# Design review: a nanobody against an AbrB/MazE/SpoVT family protein

The target was an AbrB/MazE/SpoVT family DNA-binding domain-containing protein from a Chloroflexota bacterium.

Target sequence: MEQPDPDFEPHVMSALEPGERIRLRARATDAVLAVTDRRLVVAAPDRVALAMPIEAIRRIQFDIERNRPATLVIVPERASFEAQVLSIPPEHYQAAAEAMVAIGHELAPIDPAEDRSSNR

Starting nanobody, numbered sequentially along the chain: EVQLVESGGGLVEAGGSLRLSCVASGLTDSIKIMAWFRQVPGQEREFVSHIIWRGDYTYYADSVKGRFTISRDNAKNAMYLQMNELKPDDTAVYYCAALKSTLSASRDHERYDFWGQGTQVTVSS

The predicted pose of the binder on its target:
Amino acid sequence: MEQPDPDFEPHVMSALEPGERIRLRARATDAVLAVTDRRLVVAAPDRVALAMPIEAIRRIQFDIERNRPATLVIVPERASFEAQVLSIPPEHYQAAAEAMVAIGHELAPIDPAEDRSSNR
Amino acid sequence: EVQLVESGGGLVEAGGSLRLSCVASGLTDSIKIMAWFRQVPGQEREFVSHIIWRGDYTYYADSVKGRFTISRDNAKNAMYLQMNELKPDDTAVYYCAALKSTLSASRDHERYDFWGQGTQVTVSS
Repeated sequence: MEQPDPDFEPHVMSALEPGERIRLRARATDAVLAVTDRRLVVAAPDRVALAMPIEAIRRIQFDIERNRPATLVIVPERASFEAQVLSIPPEHYQAAAEAMVAIGHELAPIDPAEDRSSNR
Repeated sequence: EVQLVESGGGLVEAGGSLRLSCVASGLTDSIKIMAWFRQVPGQEREFVSHIIWRGDYTYYADSVKGRFTISRDNAKNAMYLQMNELKPDDTAVYYCAALKSTLSASRDHERYDFWGQGTQVTVSS
């Protein structure tokens, strides 16, 4: 059922910087999460709730519960940003998981012998 | 709708402890975030702490971090604020607030849908 939702899409697009491209979208119950080539954007029907560099994410967690939409929690590194608590209905789990993988690759340590920020 | 009732305020000496309670009733299944705010007369409500109603996330204002602990008991529809090492600057009316159907764990009082009547906490020096 879910493609770019016209109720959210204007706010997603308004948050982008010139030349910034959306890589992935994940639809939540009352929001869209967009992973771009530079940032994470969370948009509600009435506002942009979060727009921050992916590297500024301290923690992201995705909790699947039986008989309920899953909960996706995004915790920013900086106090100036608010955490996001998104309800992900089952039909959108795959898009959320793909977004999580994309974000996780930007955040995860490479392996114990390397630091991602220092090796390249 | 949702009704929120705070209790546990009172007078306490600096360095002391109090535990606030907030009991929710009504259509509580819609609650996503619960929070404590506080207000000194003449100032805006100040964020103290919030907790995700289902899941493991809490957040504290810097002024209370390490001294206050937010917790919940979903079976009782209750949220708590354990306040230790109280200071005169903690004197305020403390409000319980709830946010339903949300995407942000907001720290902005204007975003919260339901409010209790408040409970006075007074810390004497």

Every structure and outcome here reflects how a prediction model saw the interface, and none was measured in a laboratory.

## 1. R107H

R107H, in CDR3, made the nanobody far less likely to bind, by the model. The arginine had hydrogen-bonded to the backbone of target loop residues A79 and F81, whereas the histidine variant could not be placed reliably on the target. Histidine probably lacked the reach to replace those bonds. The starting design remained the reference.

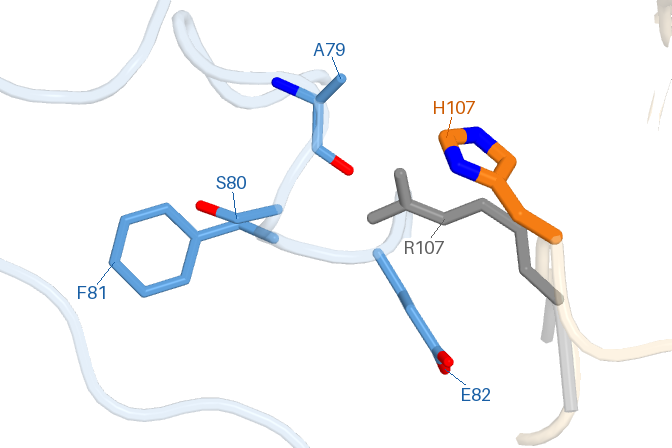
R107H beside target A79, F81 and E82, with the old side chain in gray, the new one in orange and target residues in blue. In every panel, a dashed line is a polar contact in that particular model; some don't hold up in repeat predictions, and the text doesn't count them.

## 2. L103V

With L103V in CDR3, the model judged binding far more likely, and this variant became the reference. Leucine had rested against target A31, A44 and A49. Valine lay against target D30, A31 and L86 and kept the main-chain hydrogen bond to target V85. Elsewhere, binder D29 gained a salt bridge with target R68. A shorter, β-branched side chain favors an extended backbone and may have let CDR3 sit better along the target strand.

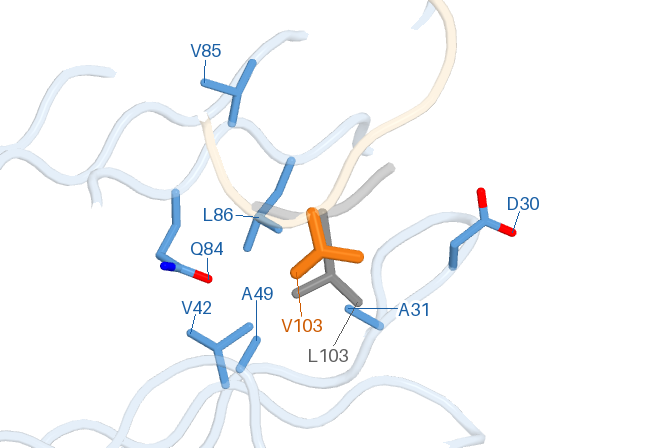
L103V among target D30, A31, A49, V85 and L86.

## 3. K32R

The CDR1 substitution K32R left the modelled likelihood of binding about the same and was not kept. Lysine had hydrogen-bonded to target S87, which arginine only grazed. Both carry a positive charge, and the hydrogen bond itself seemed to count for little.

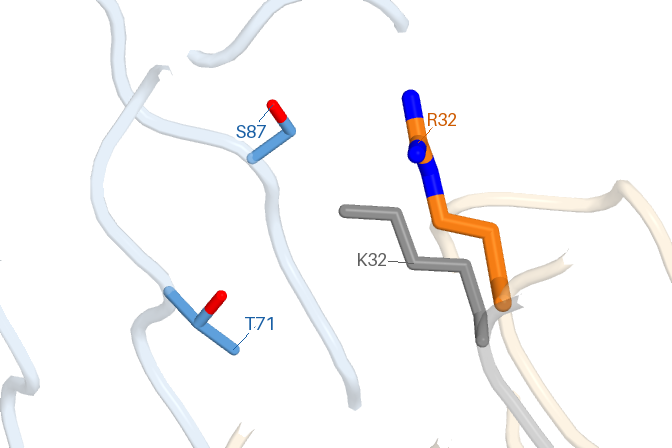
K32R near target T71 and S87.

## 4. V103T

V103T gave a design that was less likely to bind, by the model, so valine stayed. Threonine preserved this CDR3 position's backbone bond to target V85 and added a hydrogen bond to target R47, but gave up the packing against target D30, A31 and L86. Since the two side chains are similar in shape, the result suggested that a methyl group suited this spot better than a hydroxyl.

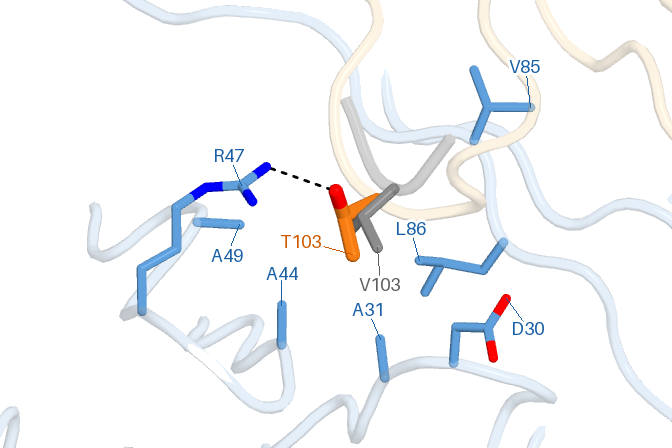
V103T with target D30, A31, R47, V85 and L86.

## 5. T102S

T102S, in CDR3, lowered the predicted chance of binding and was dropped. Threonine had brushed target V85, and serine made similarly faint contact with target D30, V85 and L86. The larger changes lay elsewhere: binder I33, I52 and Y59 gained contact with target V85, V73 and A79, respectively, while binder D29 lost its salt bridge to target R68 and binder V103 its packing with target L86. Those losses may have outweighed the gains.

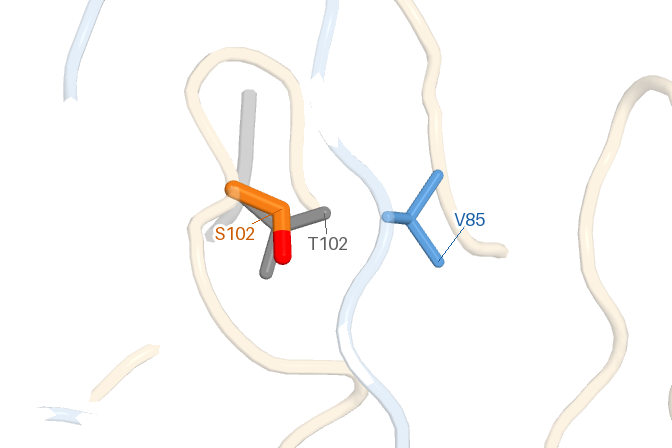
T102S next to target V85.

## 6. K32R+A105I+S106T

Together, K32R+A105I+S106T made binding more likely in the model's view, and all three entered the reference. In CDR3, I105 kept alanine's backbone bond to target A83 and extended its packing from that residue to Q84 and V85. T106 hydrogen-bonded to target E82, which serine had scarcely met. In CDR1, R32 traded the bond to target S87 for light contact with target V85, L86 and S87.

Binder S104 also gained a hydrogen bond to target R47, although the D29 salt bridge to target R68 and the packing of V103 against target D30 disappeared. A closer fit along the target's E82 to V85 stretch was a plausible cause of the gain, but no single substitution could be credited.

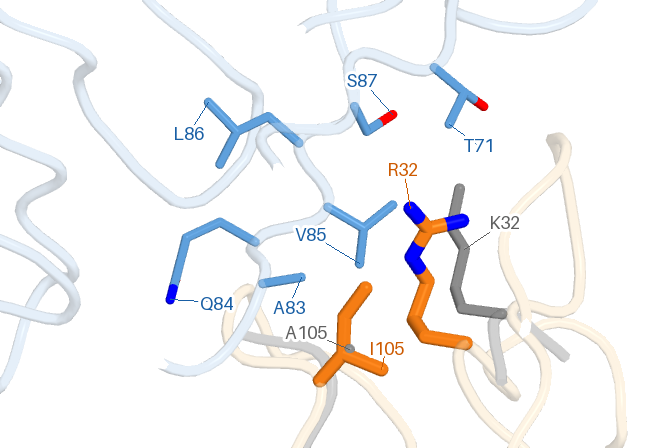
A105I and K32R alongside target A83, Q84, V85 and S87.

## 7. G55L+D56G+V103I

The model rated G55L+D56G+V103I far less likely to bind, and the reference stood. In CDR2, G55 had skimmed target D63, E65 and T71, and the D56 backbone had hydrogen-bonded to target Q61. In CDR3, V103 had engaged target V85 and L86. The variant yielded no dependable complex. Added bulk at 55 or 103, or a looser backbone at 56, could each have been responsible.

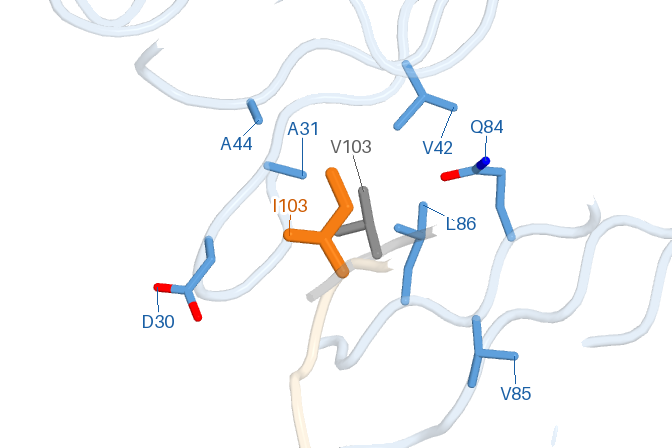
V103I amid target D30, A31, V42, V85 and L86.

## 8. T102S

Repeated on the newer reference, T102S was about as likely to bind as its parent, by the model, and was not adopted. Threonine had lightly touched target R47 and V85. Serine retained only the latter contact, and binder I33 again settled against target V85. The D29 salt bridge lost in step 5 was already absent here, which might explain the milder result.

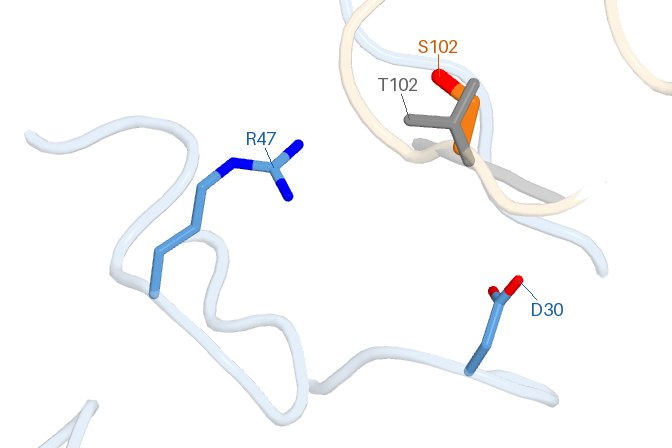
T102S near target D30 and R47.

## 9. Y57I

Predicted binding became far less likely with Y57I in CDR2, which was discarded. The tyrosine had covered a hydrophobic patch formed by target V73, V75 and A83, and with isoleucine the model found no convincing placement. Hydrophobic character alone appeared insufficient, perhaps because the patch called for the reach and flat face of a ring.

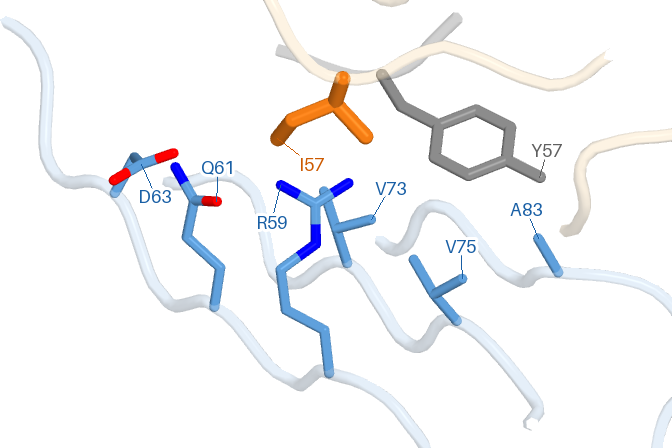
Y57I facing target Q61, V73, V75 and A83.

## 10. R107L

R107L was also set aside as far less likely to bind, by the model. The reference arginine had hydrogen-bonded to the backbone of target A79, while the variant's binding mode was uncertain. A leucine side chain has no hydrogen-bond donor, so it presumably could not hold that loop.

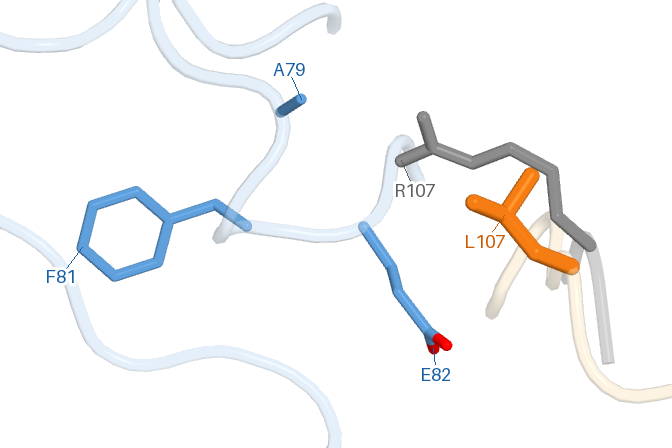
R107L beside target A79, F81 and E82.

## 11. S104K

S104K, in CDR3, sharply reduced the modelled likelihood of binding and was not kept. Serine had hydrogen-bonded to target R47 and Q84, and no trustworthy arrangement emerged with lysine. Its long, positive side chain may have crowded the site and repelled target R47.

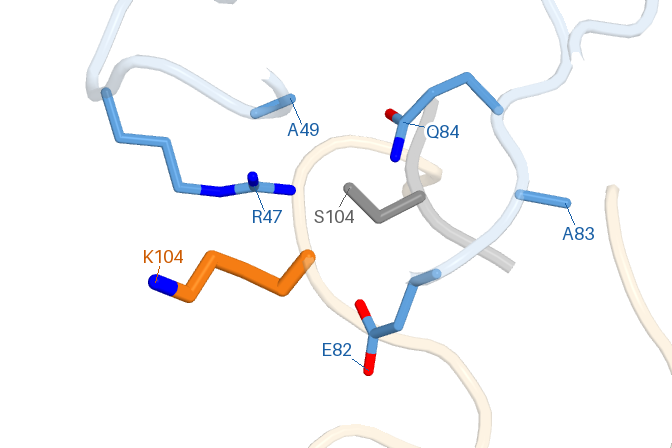
S104K laid onto the reference pose, near target R47, E82 and Q84.

## 12. Y57D

With Y57D, the nanobody was far less likely to bind, by the model, and tyrosine was retained. The variant could not be positioned with confidence. Aspartate would have put a short, charged group where the ring had met target V73, V75 and A83. Along with step 9, this pointed to a need for broad nonpolar coverage.

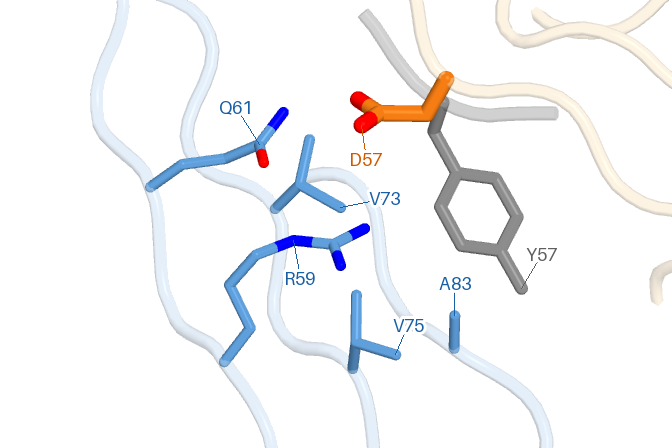
Y57D overlaid on the reference pose, with target R59, V73, V75 and A83.

## 13. S101V

The CDR3 substitution S101V made predicted binding far less likely and was dropped. Serine and valine alike made only glancing contact with target D30, and binder D56 gained contact with target R116. The contacts did not explain so large a fall.

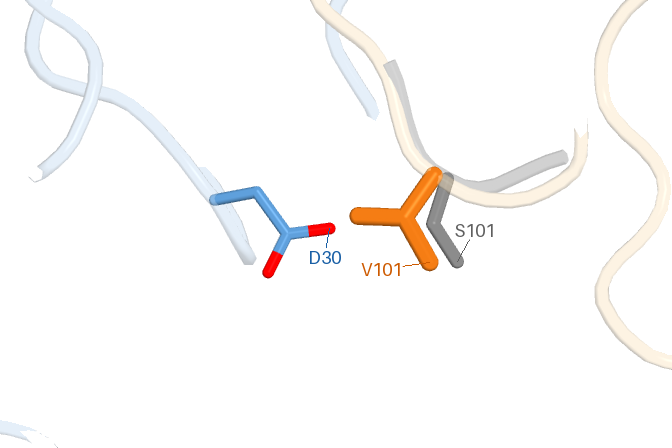
S101V next to target D30.

## 14. S101G+S104R+R107K

S101G+S104R+R107K came out far less likely to bind, by the model, leaving the reference unchanged. These CDR3 positions had supplied a light touch on target D30, hydrogen bonds to target R47 and Q84, and a bond to the target A79 backbone, respectively. The variant had no well-defined placement. Arginine at 104 may have repeated lysine's problem, but the three effects could not be separated.

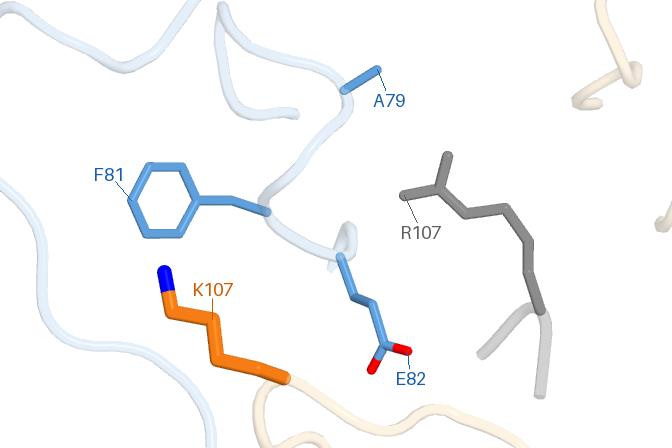
R107K superimposed on the reference pose, by target A79, F81 and E82.

## 15. S104G

After S104G, the model considered binding far less likely, so serine stayed. Glycine removed the hydroxyl that had bonded to target R47 and Q84, and the predicted complex became unreliable. Since both lysine and glycine fared badly, crowding could not be the whole explanation. The position seemed to need a side chain both small and able to hydrogen-bond.

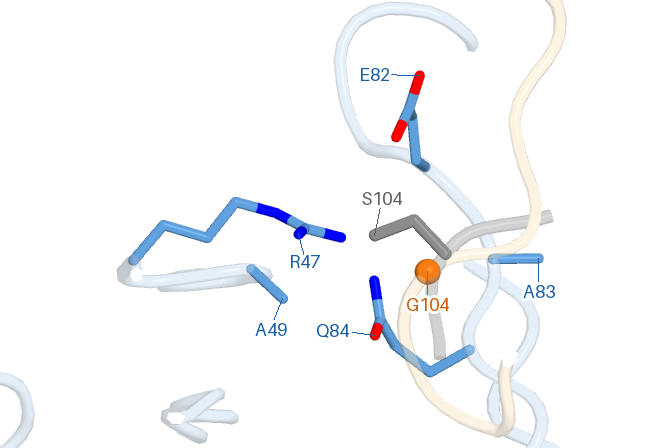
S104G near target R47, A49 and Q84.

## 16. I33V

I33V, in CDR1, was more likely to bind, by the model, and became the reference. Isoleucine had made no consistent contact with the target, whereas valine just reached target V85. Neighboring binder R32 now lay against target D30. The benefit was probably indirect, with the smaller side chain allowing CDR1 to settle differently.

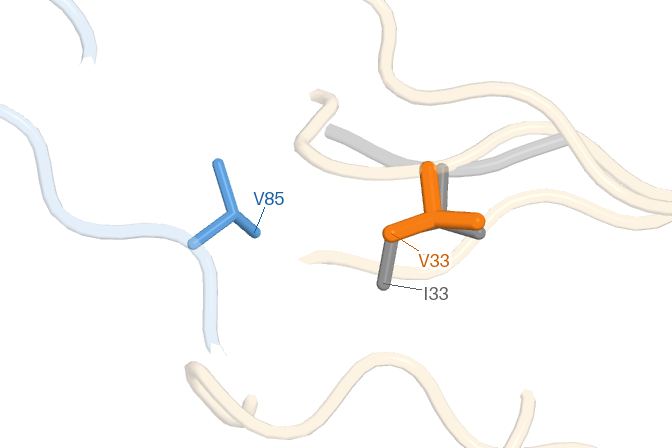
I33V beside target V85.

## 17. R107N

R107N cut the predicted likelihood of binding steeply and was not carried forward. The bond to the target A79 backbone disappeared, and asparagine found no lasting contact in its place. Binder R32 also left target D30 and hydrogen-bonded to the backbone of target V85. As with histidine, a shorter polar side chain apparently could not stand in for arginine.

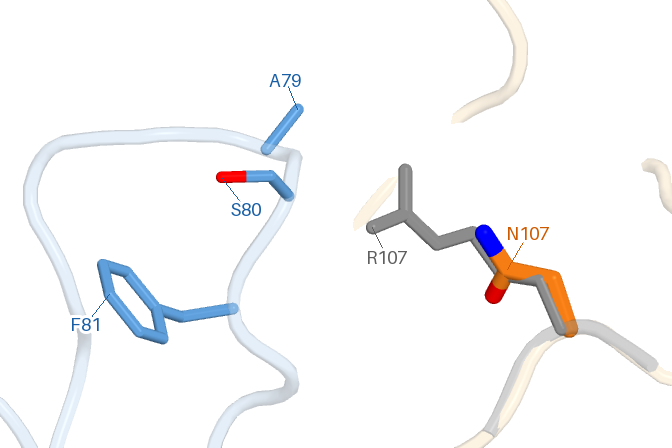
R107N with target A79, S80 and F81.

## 18. V103L

The reversion V103L was far less likely to bind, by the model, so valine remained. Leucine kept the backbone bond to target V85 and the contact with target L86, and additionally reached target A31, V42 and A49. However, binder R32 lost its packing with target D30, as did binder I52 with target V85. The larger side chain may have displaced the other loops. As in step 2, valine was strongly preferred.

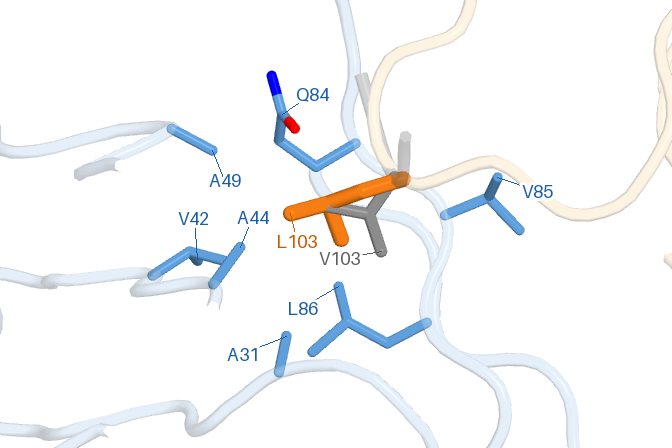
V103L among target A31, V42, A49, V85 and L86.

## The final design and what the target favored

The best design came from step 16 and carried K32R+I33V+L103V+A105I+S106T. By the model, it was far more likely to bind than the starting nanobody, and its interface was predicted with confidence.

Final sequence: EVQLVESGGGLVEAGGSLRLSCVASGLTDSIRVMAWFRQVPGQEREFVSHIIWRGDYTYYADSVKGRFTISRDNAKNAMYLQMNELKPDDTAVYYCAALKSTVSITRDHERYDFWGQGTQVTVSS

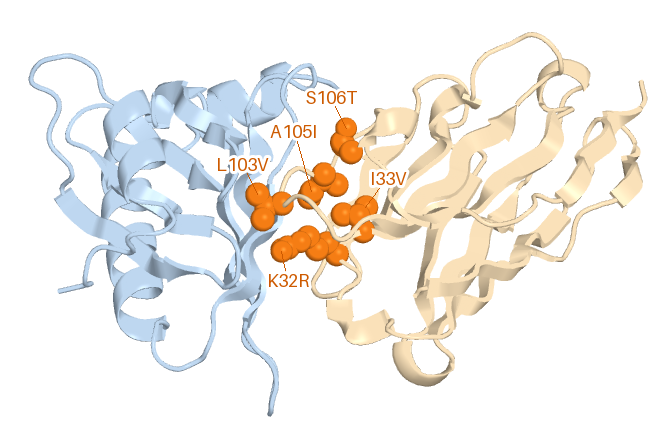
The whole final complex, with the target in pale blue, the binder in pale orange and the side chains of K32R+I33V+L103V+A105I+S106T as orange spheres.

The predictions favored a CDR3 lying along the target's A83 to L86 segment, with binder positions 103 and 105 bonded backbone to backbone to target V85 and A83. Position 103 did best with compact, nonpolar valine. Position 104 called for serine's small hydroxyl toward target R47 and Q84, and 107 for arginine's long reach to the target A79 backbone. Binder I105 and T106 added packing and a hydrogen bond to target E82, though they were tested only as part of a group.

Outside CDR3, the model favored aromatic Y57 over target V73, V75 and A83, and valine over isoleucine at binder position 33. In the final design, binder R32 formed a salt bridge with target D30, and binder I52 met target V85. Binder R54 and R111 still sat near the like charges of target R68 and R47, respectively, and neither was varied.

The changes to avoid, by these predictions, were leucine or threonine at 103, a long basic side chain or glycine at 104, shorter replacements for R107, loss of the ring at 57, and valine at 101.